Interviewer: The target is an anti-sigma factor antagonist from Streptomyces.

Target sequence: MDVTAGRGRCGVGVEAGEVTWVRVRGEMDPVGARTLRRALLEALERPGTREVAVDLRELVFCDSAGLNALLVARLVAVAGGRVLRLVAPGRQVTRLLEITGADCVFTVGDR

Starting minibinder: MVEEVISAIPFSSPPSPETAERARRLIERWARELGGRFDEASREALAGELSEVLRAGGLSEDDVYAAAAYLRAYLRNQ

Folding the sequences together gives this model.
């Protein structure tokens, strides 16, 4: 399911499956962060999904609202026994995770 | 269980102590009445009632949604 955040500079796409992919692109803004938050929580509640993989390759800029969306999703994933994995964060996003200490709480990979 | 659910939710604006207590009592009542056994319908119903308590307590729709999602996930995984 593709969720359009097209009114802002941030896009969020969803490809449902046993591993549901949530792709985030562009520059995070308040609309994008809310869209991302909702997409992640919906993906984590999907009956057939065991893992949610968040593809961050095309996310150029992430702010505290975007980080909060990821952190909320992590808590829901843990509560429900599901896997949340971050994939391919770019330079700015990686720095944000490191500065905030969030890199210690997420599973991060290339694929 | 009840303490963990309410305290674990990363609210942007945390509920007042009164609202948190109402939420706690709600969840405790349902858990007692159902003997801790929740099926999909009862999880949805409780999440709906929690949403109403939190909304009445002035929490944002984003916080209400996240709390409901957390509760459903927690109860499903018991």
């Amino acid at each position: 399911m593709d969720v359009t955040a097209g009114r802002g500079r941030c896009g969020v796409g969803v490809e449902a499956g046993e591993v549901t992919w949530v792709r985030v692109r562009g520059e995070m803004d308040p609309v994008g962060a809310r869209t991302l938050r909702r997409a992640l929580l919906e993906a984590l509640e999907r009956p057939g999904t065991r893992e949610v993989a968040v593809d961050l390759r095309e996310l150029v800029f992430c702010d505290s609202a975007g980080l909060n969306a990821l952190l909320v999703a992590r808590l829901v994933a843990v509560a429900g026994g599901r896997v949340l994995r971050l994939v391919a964060p770019g330079r700015q996003v990686t720095r944000l995770l490191e500065i905030t200490g969030a890199d210690c709480v997420f599973t991060v990979g290339d694929r | 269980m009840v303490e963990e659910v309410i305290s674990a939710i990363p609210f942007s604006s945390p509920p007042s102590p009164e609202t948190a207590e109402r939420a706690r009592r709600l969840i405790e009542r349902w858990a007692r009445e159902l003997g801790g056994r929740f099926d999909e319908a009862s999880r949805e119903a409780l999440a709906g009632e929690l949403s109403e308590v939190l909304r009445a307590g002035g929490l944002s729709e984003d916080d209400v949604y996240a709390a409901a999602a957390y509760l459903r996930a927690y109860l499903r995984n018991q």

Designer: All structures and binding outcomes here are computed predictions, and none has been measured.

Interviewer: Give me a call on the binder edit Y70→F: keep, cut, or indifferent?

Designer: Indifferent; predicted binding is flat. In the binder's fourth helix, either ring rests against the target's L75, V76 and A79, so the hydroxyl seems dispensable on this nonpolar patch. The starting design remains the current lead.

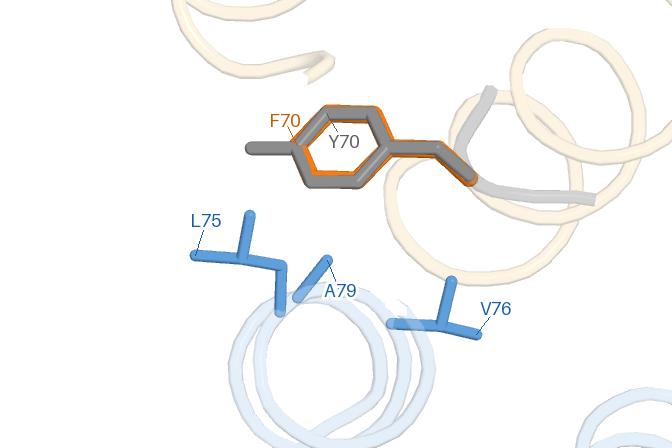
Y70→F beside target L75, V76 and A79, with the old side chain gray, the new one orange and target residues blue. These views use one predicted model apiece and draw its polar contacts as dashes; the text counts only contacts that most of the models share.

Interviewer: True or false: D62→T would boost the binder's affinity for the target.

Designer: False; predicted affinity goes down. D62, early in the same helix, forms a salt bridge with target R34. Threonine lies against target R37 instead, which probably cannot make up for losing the charge pair.

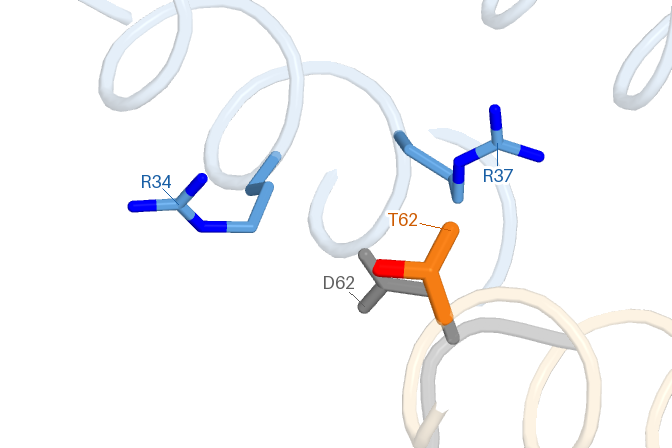
D62→T with target R34 and R37.

Interviewer: Is D63→S tolerated without loss of affinity?

Designer: Yes, with modelled affinity about unchanged. The salt bridge from D63 to target R37 disappears, and serine finds no lasting contact. However, the binder's neighboring D62 now pairs with R37, which may compensate. The current lead keeps D63.

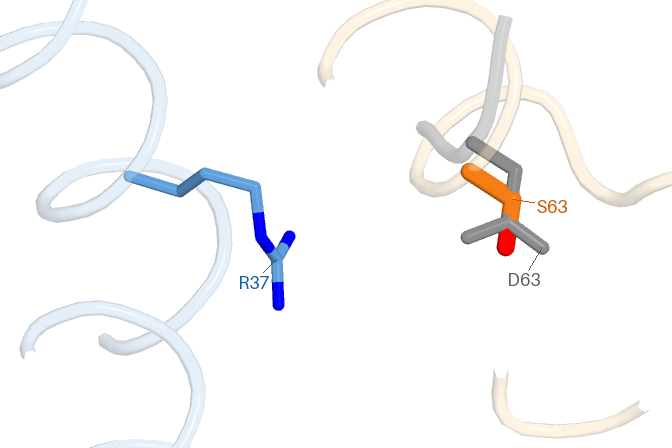
D63→S with target R37.

Interviewer: Keep, cut, or indifferent on R72→H?

Designer: Cut; computed binding worsens sharply. R72 reaches from the fourth helix to form a salt bridge with target E45, while histidine makes no stable contact. Being shorter and mostly uncharged, it is presumably a poor partner for that glutamate.

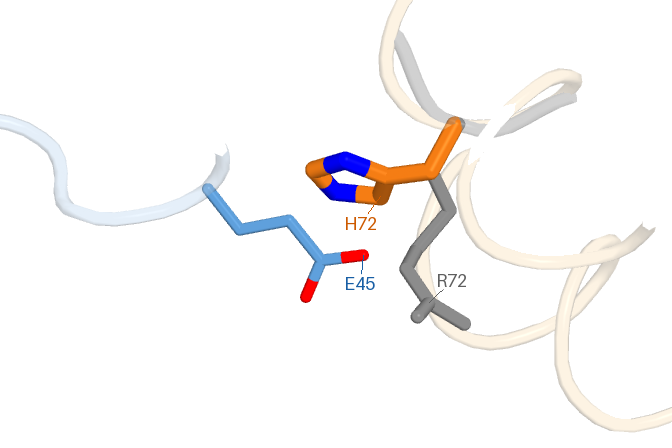
R72→H with target E45.

Interviewer: True or false: Y65→R would raise affinity.

Designer: False; affinity is expected to fall. The tyrosine, also in the fourth helix, lies against target R38 and L41. Arginine gives up that packing and puts a positive charge near R38, which likely repels it. Binder A69 gains contact with L41, but the mutant still falls behind.

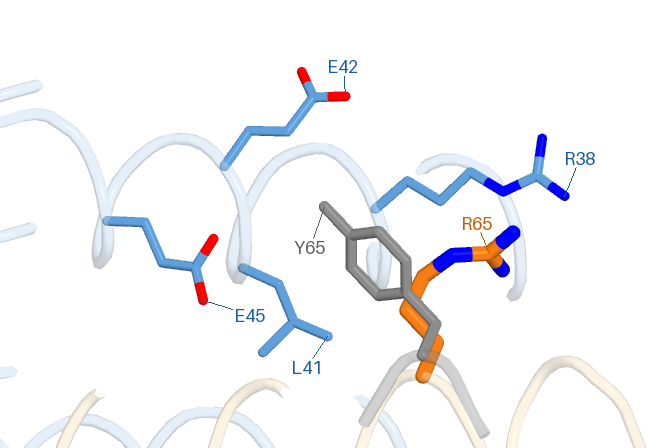
Y65→R with target R38, L41, E42 and E45.

Interviewer: Can the binder take D62→W without losing affinity?

Designer: No, the prediction is a loss. Like threonine, tryptophan trades the salt bridge with target R34 for packing against R37, and binder Y65 also loses contact with target R38. A large neutral side chain apparently cannot replace the charge any more than a small one can.

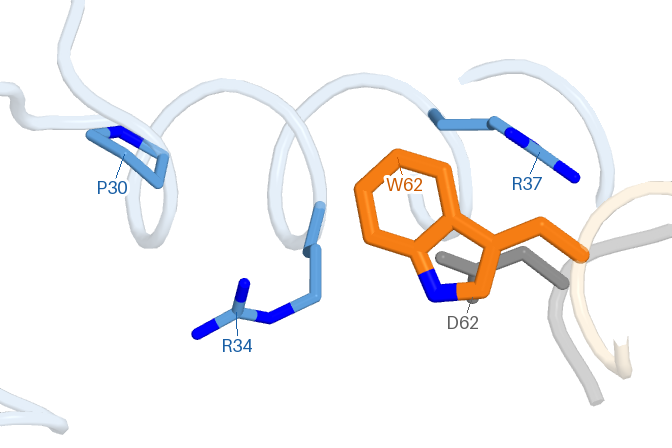
D62→W with target P30, R34 and R37.

Interviewer: What's your call on A69→N?

Designer: Cut; predicted binding is far worse. A69, midway along the fourth helix, only grazes target L41, E45 and V76. Asparagine presses against L41, and binder D62 gains a salt bridge to target R37. The likely cost is burying a polar amide beside a leucine that cannot hydrogen-bond with it.

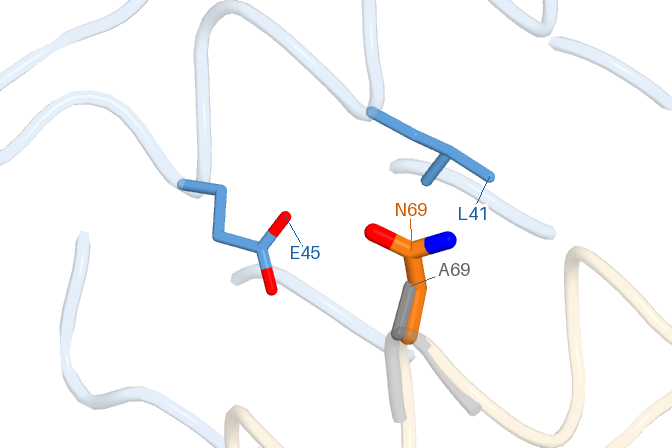
A69→N with target L41 and E45.

Interviewer: True or false: N77→S would strengthen binding.

Designer: False; modelled affinity drops. Near the binder's C-terminus, N77 hydrogen-bonds to the backbone of target A79 and sits against G80. Serine does the same, so the contacts don't explain the loss.

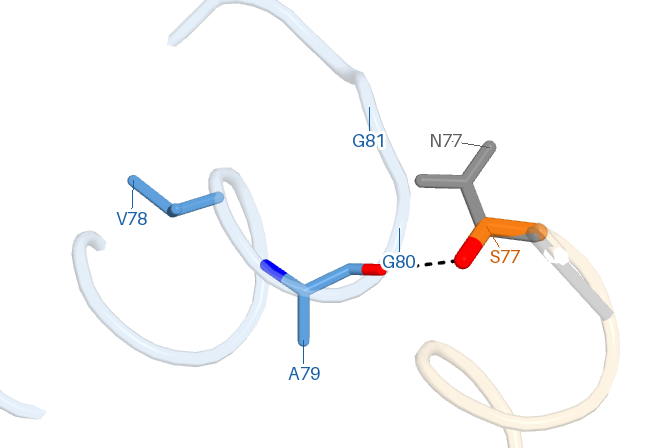
N77→S with target V78, A79, G80 and G81.

Interviewer: Is Y74→Q tolerated?

Designer: No, computed affinity is lost. Either side chain merely brushes target A79 from the fourth helix, leaving no clear explanation at the interface. The ring might help support the binder's own fold.

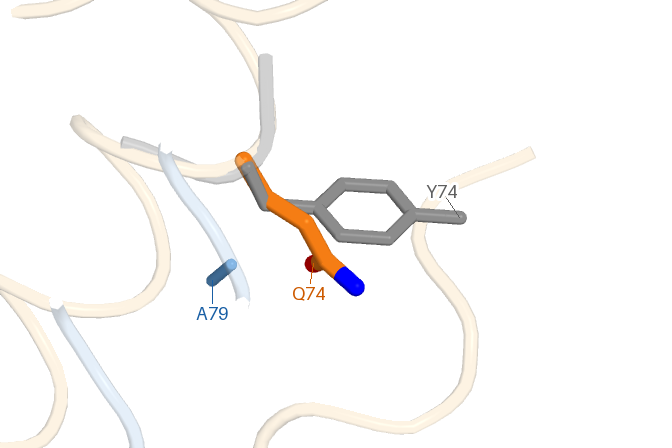
Y74→Q with target A79.

Interviewer: Give me a call on A73→N: keep, cut, or indifferent?

Designer: Cut; expected binding worsens. A73, on the target-facing side of that helix, nestles against target A79, whereas asparagine meets V76 and G80 instead. This close, largely nonpolar spot probably suits a methyl group better than a larger amide.

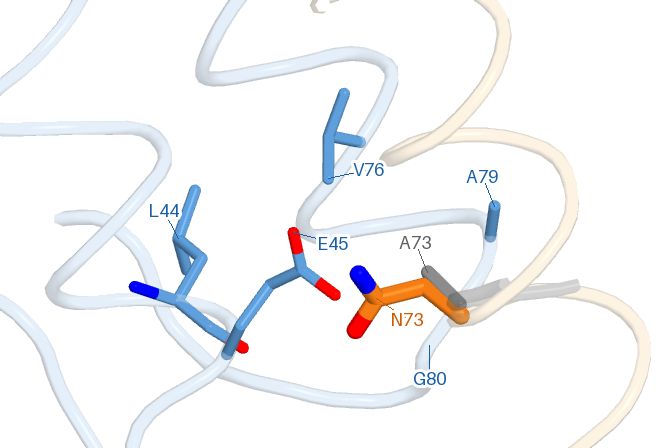
A73→N with target L44, E45, V76, A79 and G80.

Interviewer: True or false: D62→E would boost affinity.

Designer: False; predicted affinity stays level. Glutamate preserves the salt bridge to target R34 and adds packing against R34 and R37. Alongside the threonine and tryptophan mutants, this suggests that negative charge matters more here than length or packing. The current lead keeps D62.

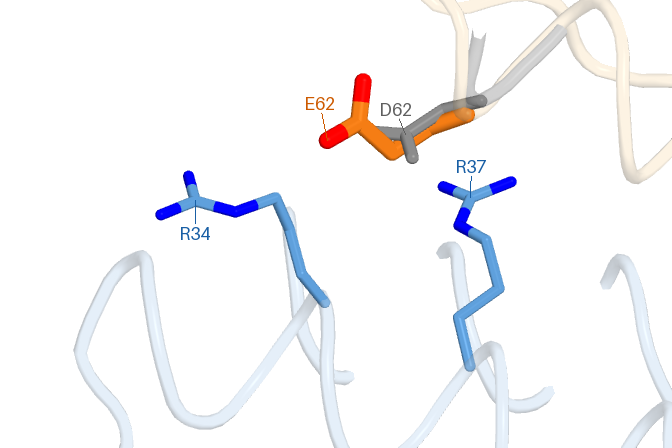
D62→E with target R34 and R37.

Interviewer: Is A69→V tolerated without loss of affinity?

Designer: Yes, and modelled affinity even improves. Where alanine hardly reaches target L41, E45 and V76, valine settles against them. It seems to fill spare room with nonpolar surface, avoiding the burial cost of asparagine's amide. This mutant becomes the current lead.

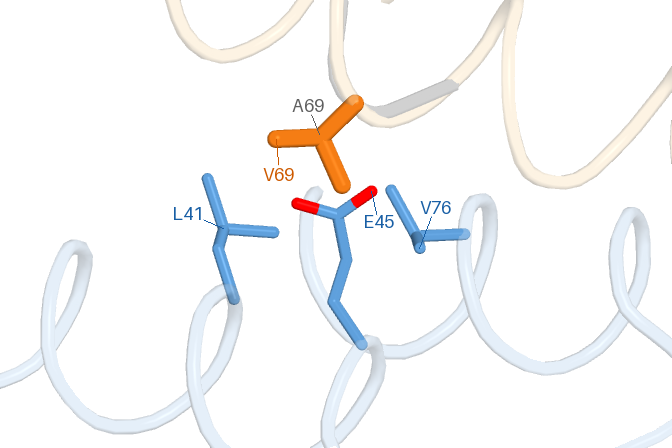
A69→V with target L41, E45 and V76.

Interviewer: On that lead, is N77→D a keep, a cut, or indifferent?

Designer: Cut; computed binding is much weaker. Aspartate still touches target G80 but loses the hydrogen bond to the A79 backbone. Asparagine and serine can both donate a hydrogen bond to a backbone carbonyl, while charged aspartate cannot, which may explain the size of this loss.

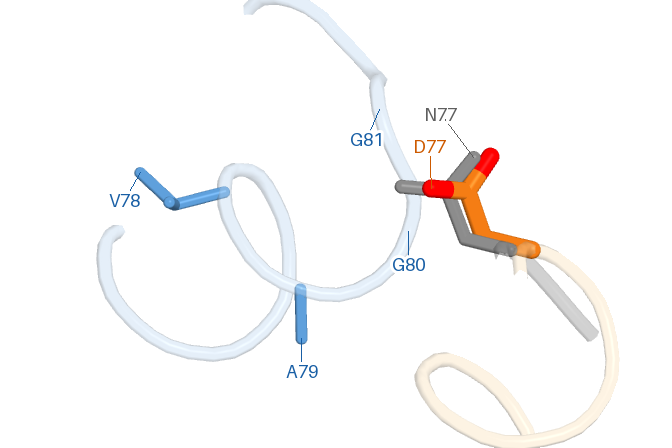
N77→D with target V78, A79, G80 and G81.

Interviewer: True or false: W30→Y would increase affinity.

Designer: False; expected affinity is about the same. Position 30 is in the binder's second helix, where neither ring has a persistent contact with the target. Binder N77 picks up packing against target A79 without evident benefit, and W30 stays.

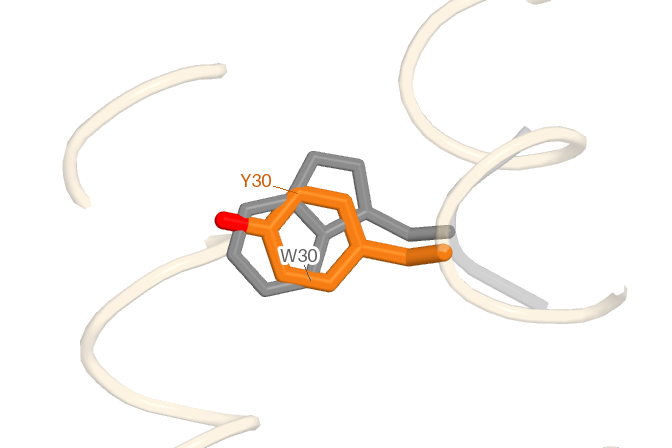
W30→Y, with no target residue near enough to draw.

Interviewer: Does the binder tolerate A66→E?

Designer: Yes, and predicted affinity rises. A66, in the fourth helix, only skims target L41 and V72, while glutamate rests against V72. No salt bridge appears for it, so the gain may come from its longer carbon chain, perhaps helped by the target's nearby arginines. Binder V69 loses its packing with target V76, as does binder A73 with target A79, so the contacts explain this only partly. The current lead now carries A66→E + A69→V.

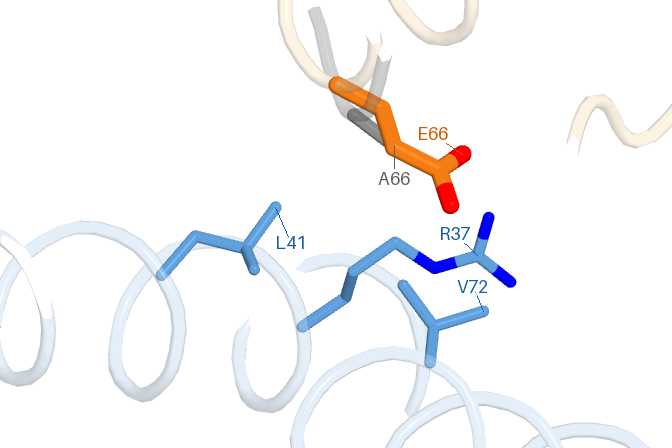
A66→E with target R37, L41 and V72.

Interviewer: Keep, cut, or indifferent on V69→Y?

Designer: Cut; modelled binding falls steeply. Valine fits against target L41 and E45, but the tyrosine mutant cannot be placed reliably on the target, so its contacts are unknown. The ring is plausibly too large for a space that accommodates valine.

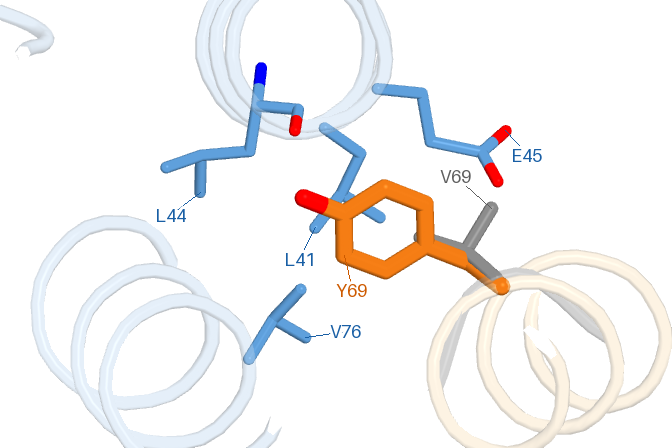
V69→Y laid onto the earlier design's pose, with target L41, L44, E45 and V76.

Interviewer: True or false: Y74→K would improve affinity.

Designer: False; computed affinity goes down. Lysine leans on target A79, which tyrosine only brushes, and binder V69 and A73 regain their contacts with target V76 and A79, respectively. Those gains don't account for the drop. As with glutamine, removing the ring may cost something within the binder.

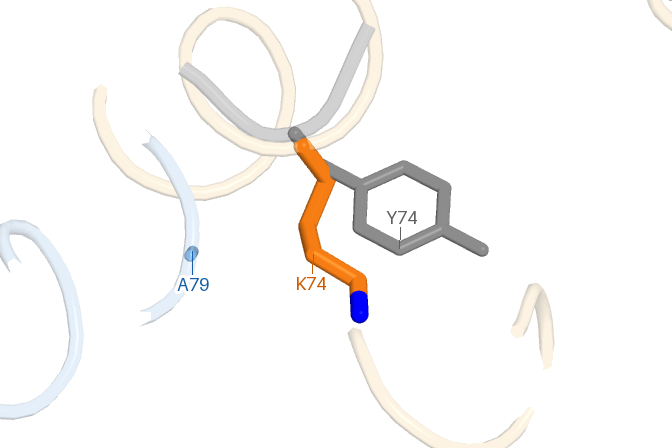
Y74→K with target A79.

Interviewer: Which design comes out best overall?

Designer: The one carrying A66→E + A69→V, which has a confidently modelled interface and is predicted to bind far better than the start.

Its sequence: MVEEVISAIPFSSPPSPETAERARRLIERWARELGGRFDEASREALAGELSEVLRAGGLSEDDVYEAAVYLRAYLRNQ

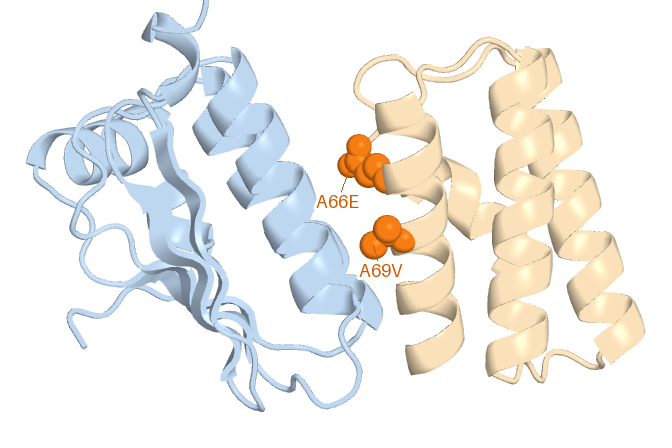
The whole final complex, with the target pale blue, the binder pale orange and the side chains changed by A66→E + A69→V as orange spheres.

Interviewer: So what does this target want from a binder?

Designer: The predictions favor a helix that covers the target's nonpolar surface and pairs with the charges around it. Binder Y65 lies against target R38 and L41, and either tyrosine or phenylalanine at binder position 70 covers target L75, V76 and A79. Position 69 does best with a modest nonpolar side chain, valine, and position 66 with glutamate reaching target V72. Alanine is preferred to asparagine at 73, and Y74 is worth keeping despite its slight contact.

Around that core, they favor an acid at binder position 62 for target R34, arginine at 72 for target E45, and asparagine at 77 for the backbone of target A79. The acid at 63 seems less important. Binder P10, in a loop, touches target V72 and L75, and binder R76 sits near the like charge of target R82, but no mutant tests either.

The predictions argue against neutral replacements at binder positions 62 and 72, arginine at 65, an amide or a bulky ring at 69, glutamine or lysine at 74, and serine or especially aspartate at 77. Added contacts alone are a poor guide, since several mutants gain them and are still predicted to bind worse.